# Editing a nanobody against a DUF952 protein

The target was a DUF952 domain-containing protein from an Armatimonadota bacterium, and the sequence used may represent one domain of it.

Target sequence: MESLYHITTGRDWEAAVASDTPYTLSTLGKTLDEVGFIHCSFAGQVARIANHFYRDQTGLVLLTIDPARLQSPVKVESVAGTDEQFPHLYGPLHPEAVVSCQEFAPGPDGVFTFGVRSES

Starting nanobody: QVQLQESGGGLVQAGGSLRLSCAASGTTISTYVLGWYRQAPGKEREFVATIAANGGTNYADSVKGRFTISRDNAKNTVYLQMNSLKPEDTAVYYCAVENTWPGGKPYWGQGTQVTVSS

In silico complex, binder last:
Amino acid sequence: MESLYHITTGRDWEAAVASDTPYTLSTLGKTLDEVGFIHCSFAGQVARIANHFYRDQTGLVLLTIDPARLQSPVKVESVAGTDEQFPHLYGPLHPEAVVSCQEFAPGPDGVFTFGVRSES
Amino acid sequence: QVQLQESGGGLVQAGGSLRLSCAASGTTISTYVLGWYRQAPGKEREFVATIAANGGTNYADSVKGRFTISRDNAKNTVYLQMNSLKPEDTAVYYCAVENTWPGGKPYWGQGTQVTVSS
């Protein structure tokens, strides 16, 4: 399975890292307990999800997750309102599974980009 | 497209029980957070219960210990068992598929009437 991605705030991620405890949020403002899984994305989904759901947010980071290091199962399944499938992590995210944490902000035009293939 | 149809409502005396069902079509419900909400005349729709994708439940304080939410993924159905009913439980009950994305809106059923007589 290729890398997974998770959008969160720097504050929320740093709190988990600083306390050396598993990360237990699902989406912005919702917990793993409330949802039952942590929402993740594949590379090709990241920018669209950010532009549709996260445009009014600041202080975001993008976590890159190595699925081989996960301690909980990933299920690739649809969400309400679409047949599109997303990777869902059914358990806490342990910091050792996160191989990168990068600041994630829109460009000057207010649009998020990520993983855009070069077209020439 | 998700379509939800509630059933099982009716008239019951205080202290009685009802079981509501909500059948989903157009998708499977196993990955969804499912909920029950209710709306009494002249009042805003209020939260009753949710069941998360992993089976975890949450209830409004006014129904804790009396109502039980459950799901049967094989039948694509969510249930609300309502015991020890009170007149103040009288409302139209709606099932919902929760939208777990930031700012997302729930998908609603058409509702079923529950009337609890004193």

The site on the target combined hydrophobic and aromatic residues, including V35, F37, I49, F53 and F86, with charged ones such as K30, E34 and E77. Numbering runs sequentially along each chain and follows no antibody scheme. All structures and outcomes here came from computation, so the rankings reflect predictions and no affinity was measured. Each round edited the template, meaning the best design up to that point.

## The CDR3 loop and its neighbours

Round 1 changed A to F at position 53 and P to T at position 102, and predicted binding was much weaker. In the template, binder A53 made a backbone-to-backbone hydrogen bond with target V35 and touched target F37, while P102 lay against target T27, L28, F53 and Y54. The variant could not be placed reliably. Losing proline's rigid ring may have loosened CDR3, but either edit could have been responsible.

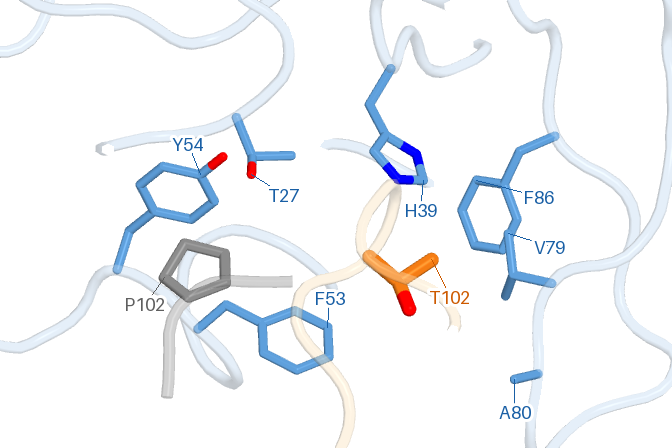
P to T at position 102, overlaid on the template's pose near target T27, F53 and Y54, with the old side chain gray, the new one orange and target residues blue. Only one of the repeated predictions is pictured each time, with dashes for its possible hydrogen bonds; the text goes by what most predictions agree on, which may be fewer bonds.

Round 2 exchanged T for K at position 31 and W for V at position 101. The design ranked far lower. Binder W101 had spanned target T27, H39, I49, F53 and F86, and T31 had touched target E77 and hydrogen-bonded to the backbone of target S78. No dependable pose emerged. Valine cannot cover the surface that an indole ring does, a plausible cause, although the lysine may have contributed.

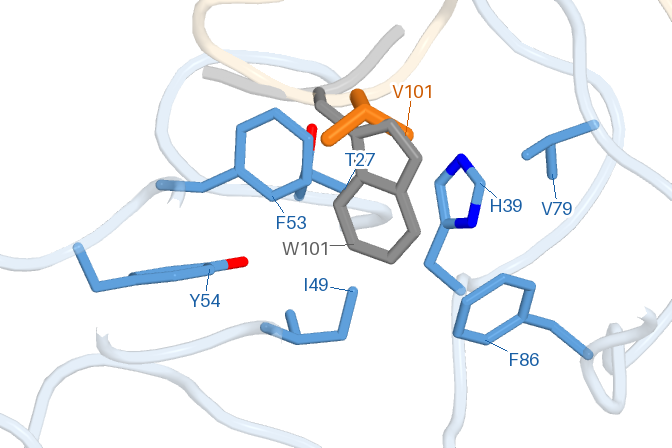
W to V at position 101, overlaid on the template's pose among target H39, I49, F53 and F86.

In round 3, P to S at position 102 and Y to V at position 107 weakened predicted binding. The edits removed the proline ring from target F53 and Y54 and the tyrosine from target A80, leaving the binding mode uncertain. A more flexible, polar residue had again replaced proline, which hinted that its shape mattered.

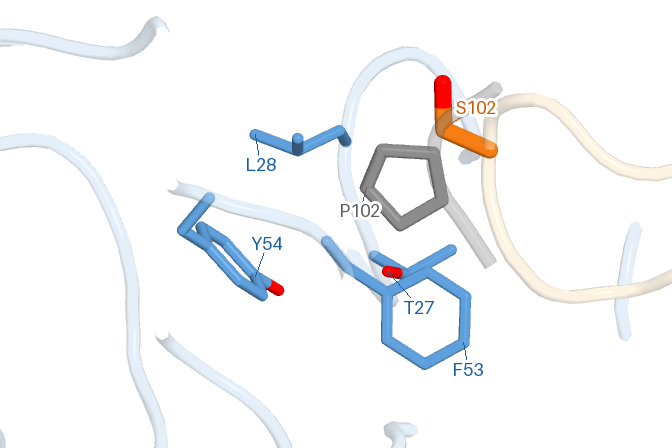
P to S at position 102, beside target T27, L28, F53 and Y54.

Round 4 paired V to T at position 33 with E to K at position 98, and the variant was predicted to bind much more weakly. Binder V33 had rested on target V35, whereas E98 only grazed target A80. With no trustworthy pose, I could only suspect the hydroxyl introduced at a hydrophobic contact, the charge reversal, or both.

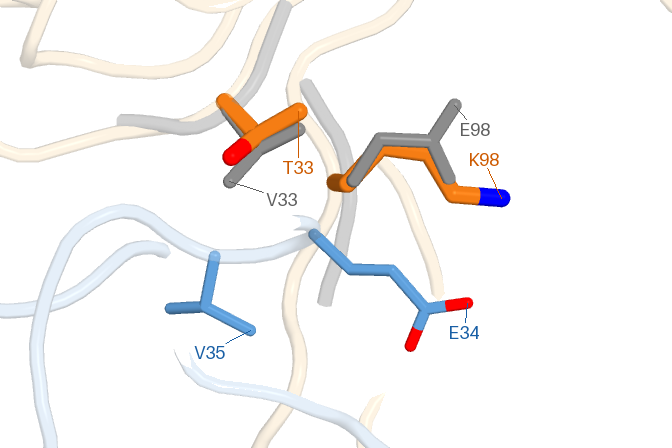
V to T at position 33 and E to K at position 98, overlaid on the template's pose with target E34 and V35.

## Around target V35

Round 5 brought A to I at position 53 and T to H at position 100, and it ranked lower. Binder T100 had contacted target V35 and hydrogen-bonded to target H39, with its backbone bonded to target T27. Histidine may have been too bulky there, or isoleucine may have disturbed the backbone pairing at position 53. The modelled complex was too uncertain to decide.

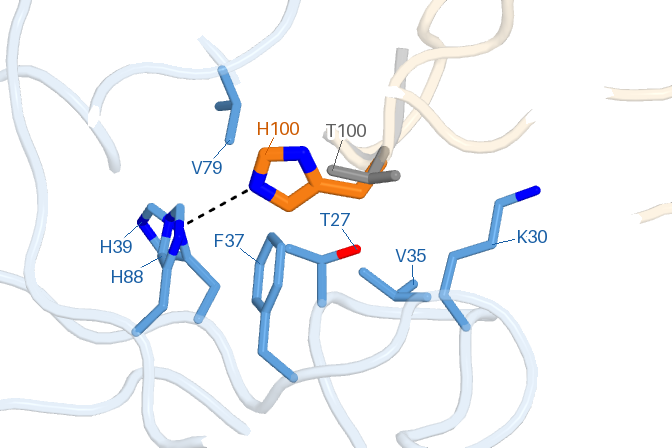
T to H at position 100, among target T27, V35, F37 and H39.

Round 6 changed V to I at position 33 and T to S at position 100. Predicted binding was much stronger, and this design became the template. Binder I33 kept the contact with target V35 and also reached target K30 and E34. S100 gave up the hydrogen bond to target H39 but retained its other contacts.

Elsewhere, binder E98 formed a salt bridge with target K30 and binder T31 met target F37, while Y32 left target V79 and Y107 left target A80. Adding a carbon at one position and removing one at the other may have let the loops seat better, though neither edit was tested alone.

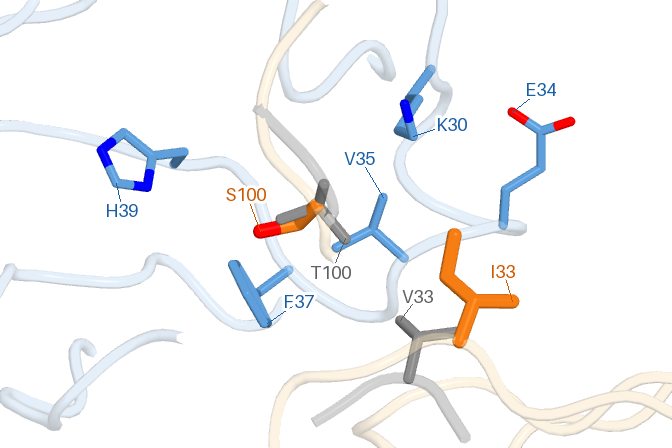
T to S at position 100 and V to I at position 33, with target K30, E34, V35, F37 and H39.

With I to K at position 33 and P to V at position 102, round 7 ranked far lower. Its pose was unresolved. Lysine would put a positive charge where isoleucine had touched target K30 and V35, probably a poor match for both. Valine kept position 102 hydrophobic but lacked proline's backbone constraint.

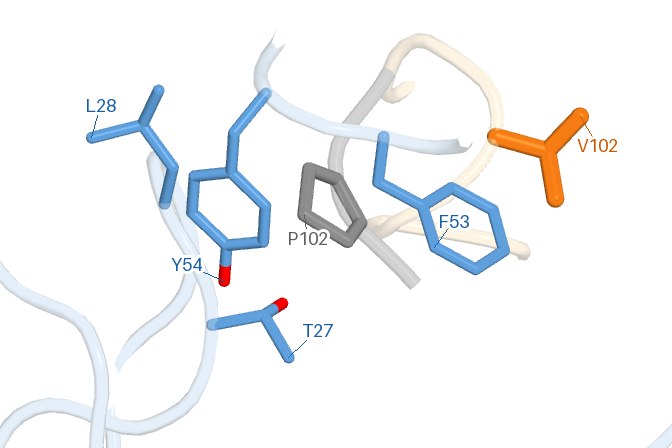
P to V at position 102, overlaid on the template's pose beside target T27, L28, F53 and Y54.

Round 8 introduced A to V at position 52 and G to L at position 103, giving much weaker predicted binding. Binder A52 had sat against target V35, and G103 had just brushed target K30. Both edits added bulk, so crowding was a reasonable guess, but no reliable pose was available to confirm it.

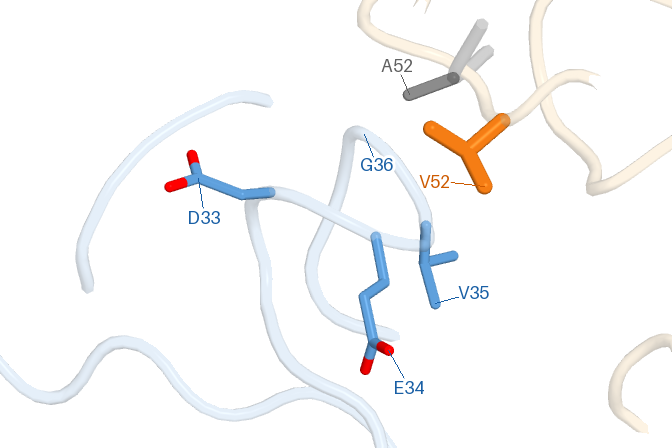
A to V at position 52, beside target D33, E34, V35 and G36.

Round 9 changed A to W at position 52 and W to L at position 101. This variant was predicted to bind far more weakly. In the template, W101 contacted target H39, I49, F53, V79 and F86, and its backbone bonded to target K30. The variant had no convincing placement. Leucine probably covered less of that patch, and tryptophan may not have fitted where alanine met target V35.

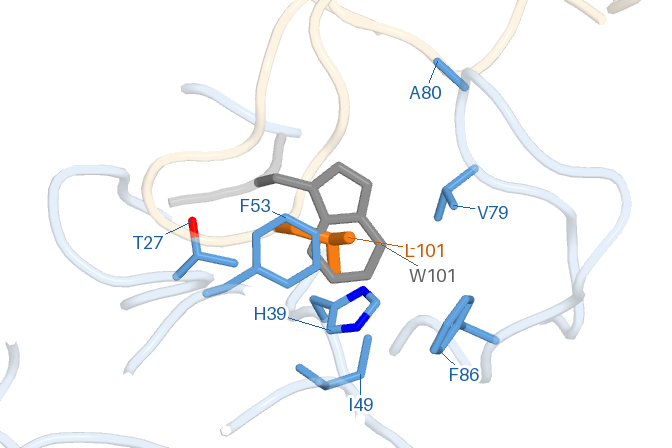
W to L at position 101, among target H39, I49, F53, V79 and F86.

## The rim near target E77 and A80

In round 10, S to R at position 30 and N to K at position 58 made predicted binding stronger, and both were carried forward. Neither original residue had held a steady contact. Binder R30 now formed a salt bridge with target E77, while K58 only skimmed target D33 and E34. Both brought positive charge toward acidic groups. The salt bridge seemed the likelier contributor, but its effect was not isolated.

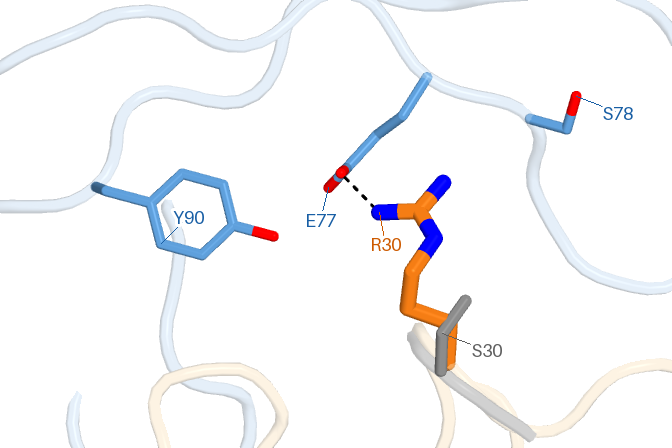
S to R at position 30, with target E77, S78 and Y90.

Round 11 combined A to L at position 53 with K to R at position 58. It ranked about the same, so the template was kept. Binder L53 preserved the backbone bond and added packing against target V35, and R58 settled against target D33 and E34. Binder T31 shifted from target F37 and E77 to target V79 and A80, and the R30 salt bridge disappeared. Gains and losses may have cancelled, but position 53 could evidently accommodate more than alanine.

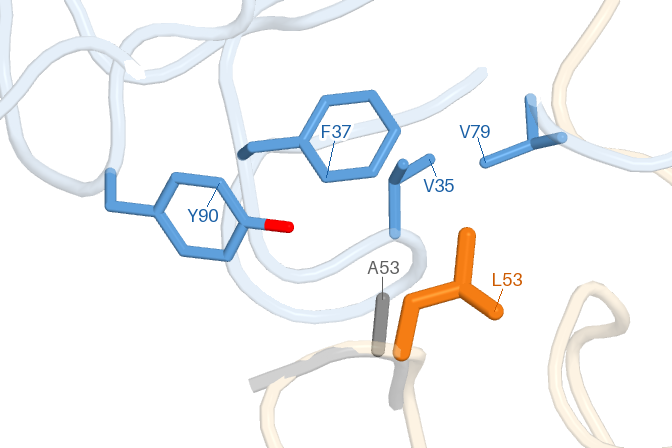
A to L at position 53, near target V35, F37, V79 and Y90.

Round 12 changed T to V at binder position 27 and N to T at position 99, and predicted binding was weaker. Position 27 lost its faint touch on target A80 and G81, while position 99 remained marginal. Binder W101 lost its backbone bond to target K30, and T31 gained a bond to the backbone of target S78. These small shifts did not clearly explain the result.

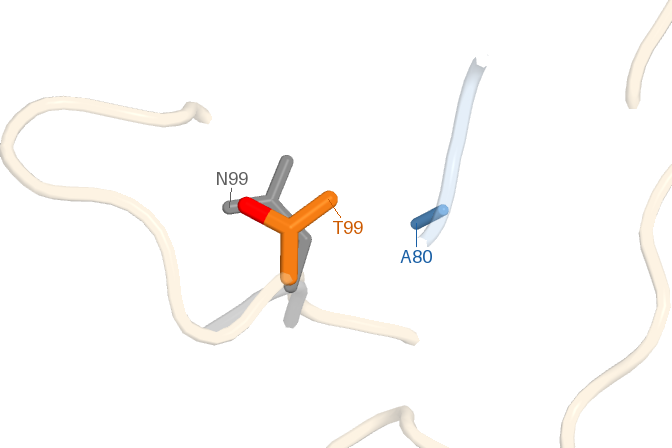
N to T at position 99, near target A80.

## CDR1, CDR2 and the surface around target F37

Round 13, with I to L at position 33 and N to L at position 54, ranked far lower. Binder I33 had fitted against target K30, E34 and V35, and N54 against target G36 and Y90. The new contacts could not be established. Leucine branches differently from isoleucine and lacks asparagine's polar amide, and either difference could have mattered.

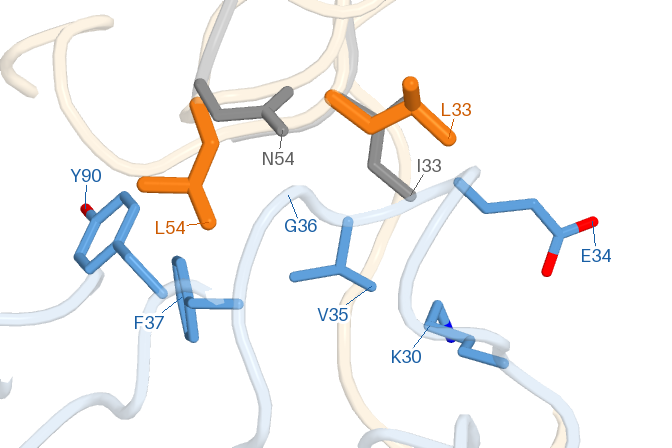
N to L at position 54 and I to L at position 33, overlaid on the template's pose with target K30, E34, V35, G36 and Y90.

Round 14 made the edits A to S at position 53 and G to I at position 103. Predicted binding was much weaker, and no credible pose was found. Serine would bring a hydroxyl toward target F37, while isoleucine would restrict the CDR3 backbone near target K30. As in round 8, the result suggested a need for glycine's size or flexibility without proving it.

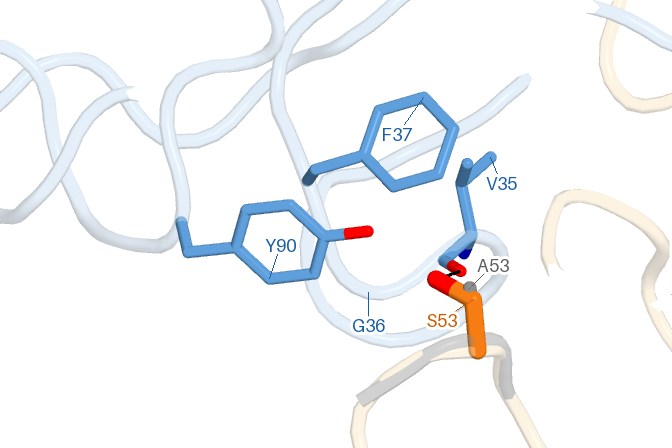
A to S at position 53, beside target V35, G36, F37 and Y90.

After T to A at position 31 and S to N at position 100 in round 15, the design was predicted to bind much more weakly. Binder A31 kept target F37 but lost target E77. N100 held its backbone bond to target T27 but no longer lay against target V35 and F37. The R30 salt bridge also went, as did the contacts of binder I33 and W101 with target K30. Together with round 5, this suggested limited room at position 100.

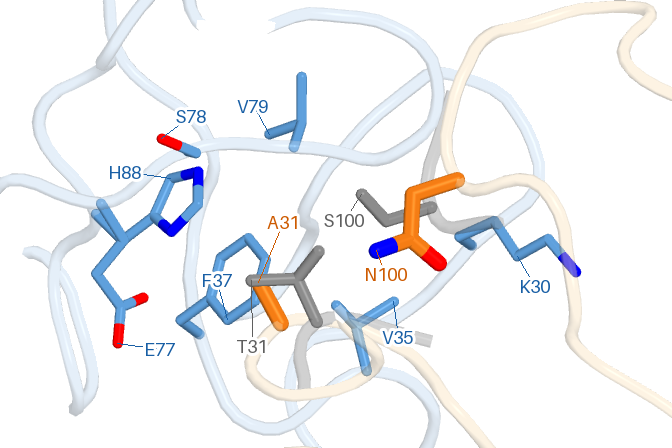
T to A at position 31 and S to N at position 100, with target K30, V35, F37 and E77.

Round 16 changed Y to F at position 32 and N to Q at position 54, and it ranked far lower. Binder F32 still met target A80, whereas Q54 kept target G36 but lost target Y90. Binder W101 gained target T27 while losing target V79 and its bond to target K30. The longer amide may have fitted poorly, although the contact changes were modest for so large a drop.

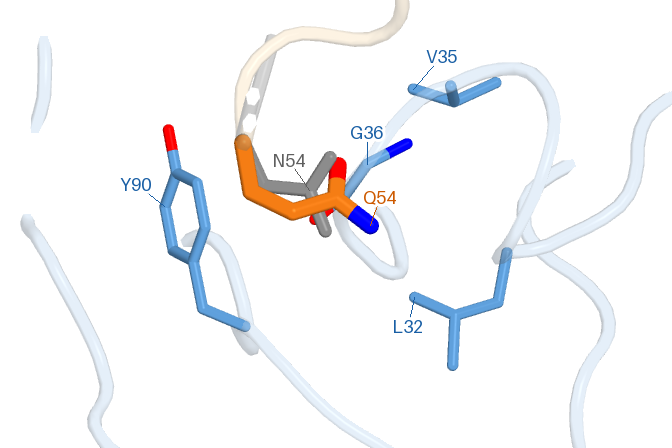
N to Q at position 54, near target L32, V35, G36 and Y90.

## Target K30 and the flanking contacts

Round 17 joined E to Y at position 98 with G to N at position 104. Predicted binding was weaker. Binder Y98 made no steady contact where glutamate had formed a salt bridge with target K30, and N104, like glycine, hardly reached that lysine. Loss of the charge pair was the simplest reading.

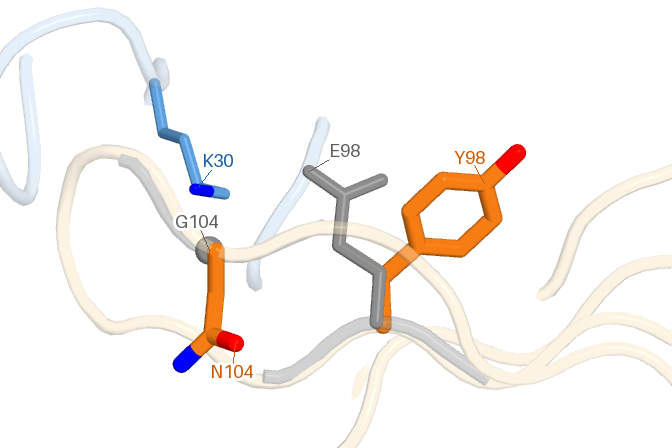
E to Y at position 98 and G to N at position 104, with target K30.

In round 18, N to Q at position 54 came with K to Y at position 58, and the variant ranked far lower. It lacked a reliable pose. Tyrosine removed a positive charge near target D33 and E34, but that contact had been slight. Glutamine had now accompanied a large drop with different partners, which pointed toward a preference for asparagine beside target G36 and Y90.

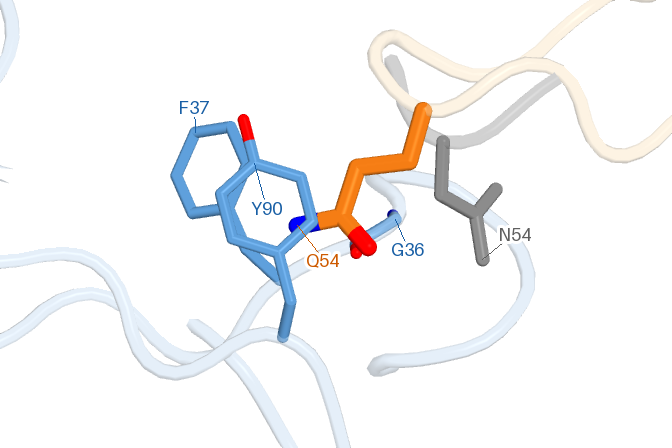
N to Q at position 54, overlaid on the template's pose near target G36, F37 and Y90.

Round 19 changed Y to M at position 32 and G to S at position 104. The design was predicted to bind more tightly and became the template. Binder M32 maintained the contact with target A80, so an aromatic ring appeared unnecessary there. S104 hydrogen-bonded to target K30, which glycine had only grazed. That bond may have helped, as may methionine's flexibility, and the two could not be separated.

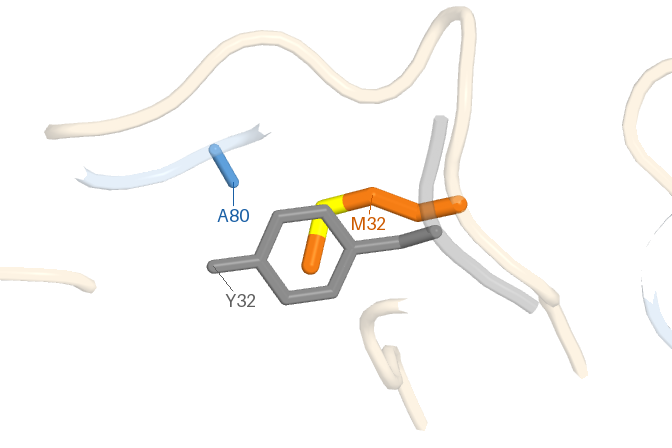
Y to M at position 32, beside target A80.

## The whole interface

The round 19 design was the best overall and ranked far higher than the start. It carried S to R at position 30, Y to M at 32, V to I at 33, N to K at 58, T to S at 100 and G to S at 104, and its interface was predicted with confidence.

Final nanobody: QVQLQESGGGLVQAGGSLRLSCAASGTTIRTMILGWYRQAPGKEREFVATIAANGGTKYADSVKGRFTISRDNAKNTVYLQMNSLKPEDTAVYYCAVENSWPGSKPYWGQGTQVTVSS

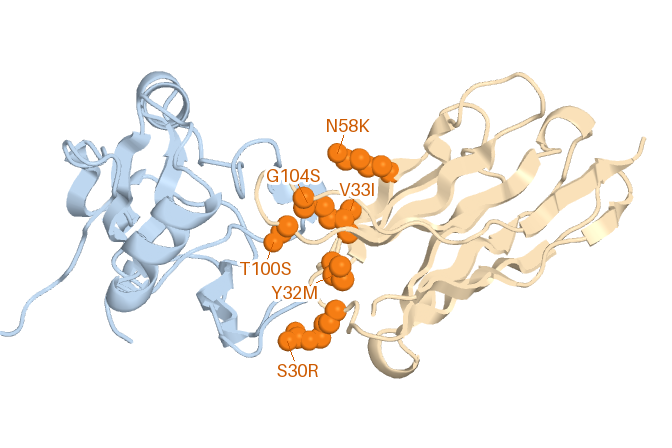
The final complex, with the target pale blue, the binder pale orange and side chains that differ from the start shown as orange spheres.

Because edits always came in pairs, the preferences at individual positions remain inferences. The predictions favored a hydrophobic centre, with the broad ring of binder W101 against target H39, I49, F53, V79 and F86, and rigid P102 against target T27, L28, F53 and Y54. Around target V35 they favored isoleucine at binder position 33, small residues at 52 and 100, and a backbone hydrogen bond from position 53, where alanine or leucine fitted. Binder N54 suited target G36 and Y90, T31 suited target F37 and E77, and M32 suited target A80.

At the rim, the predictions favored complementary partners: binder R30 for target E77, and E98 and S104 for target K30. The W101 backbone bond to that lysine, absent from the final design, appeared dispensable. The edits to avoid, on these predictions, were shrinking W101, replacing P102 or N54, adding bulk at positions 52, 100 or 103, making position 33 polar, and removing the negative charge at position 98.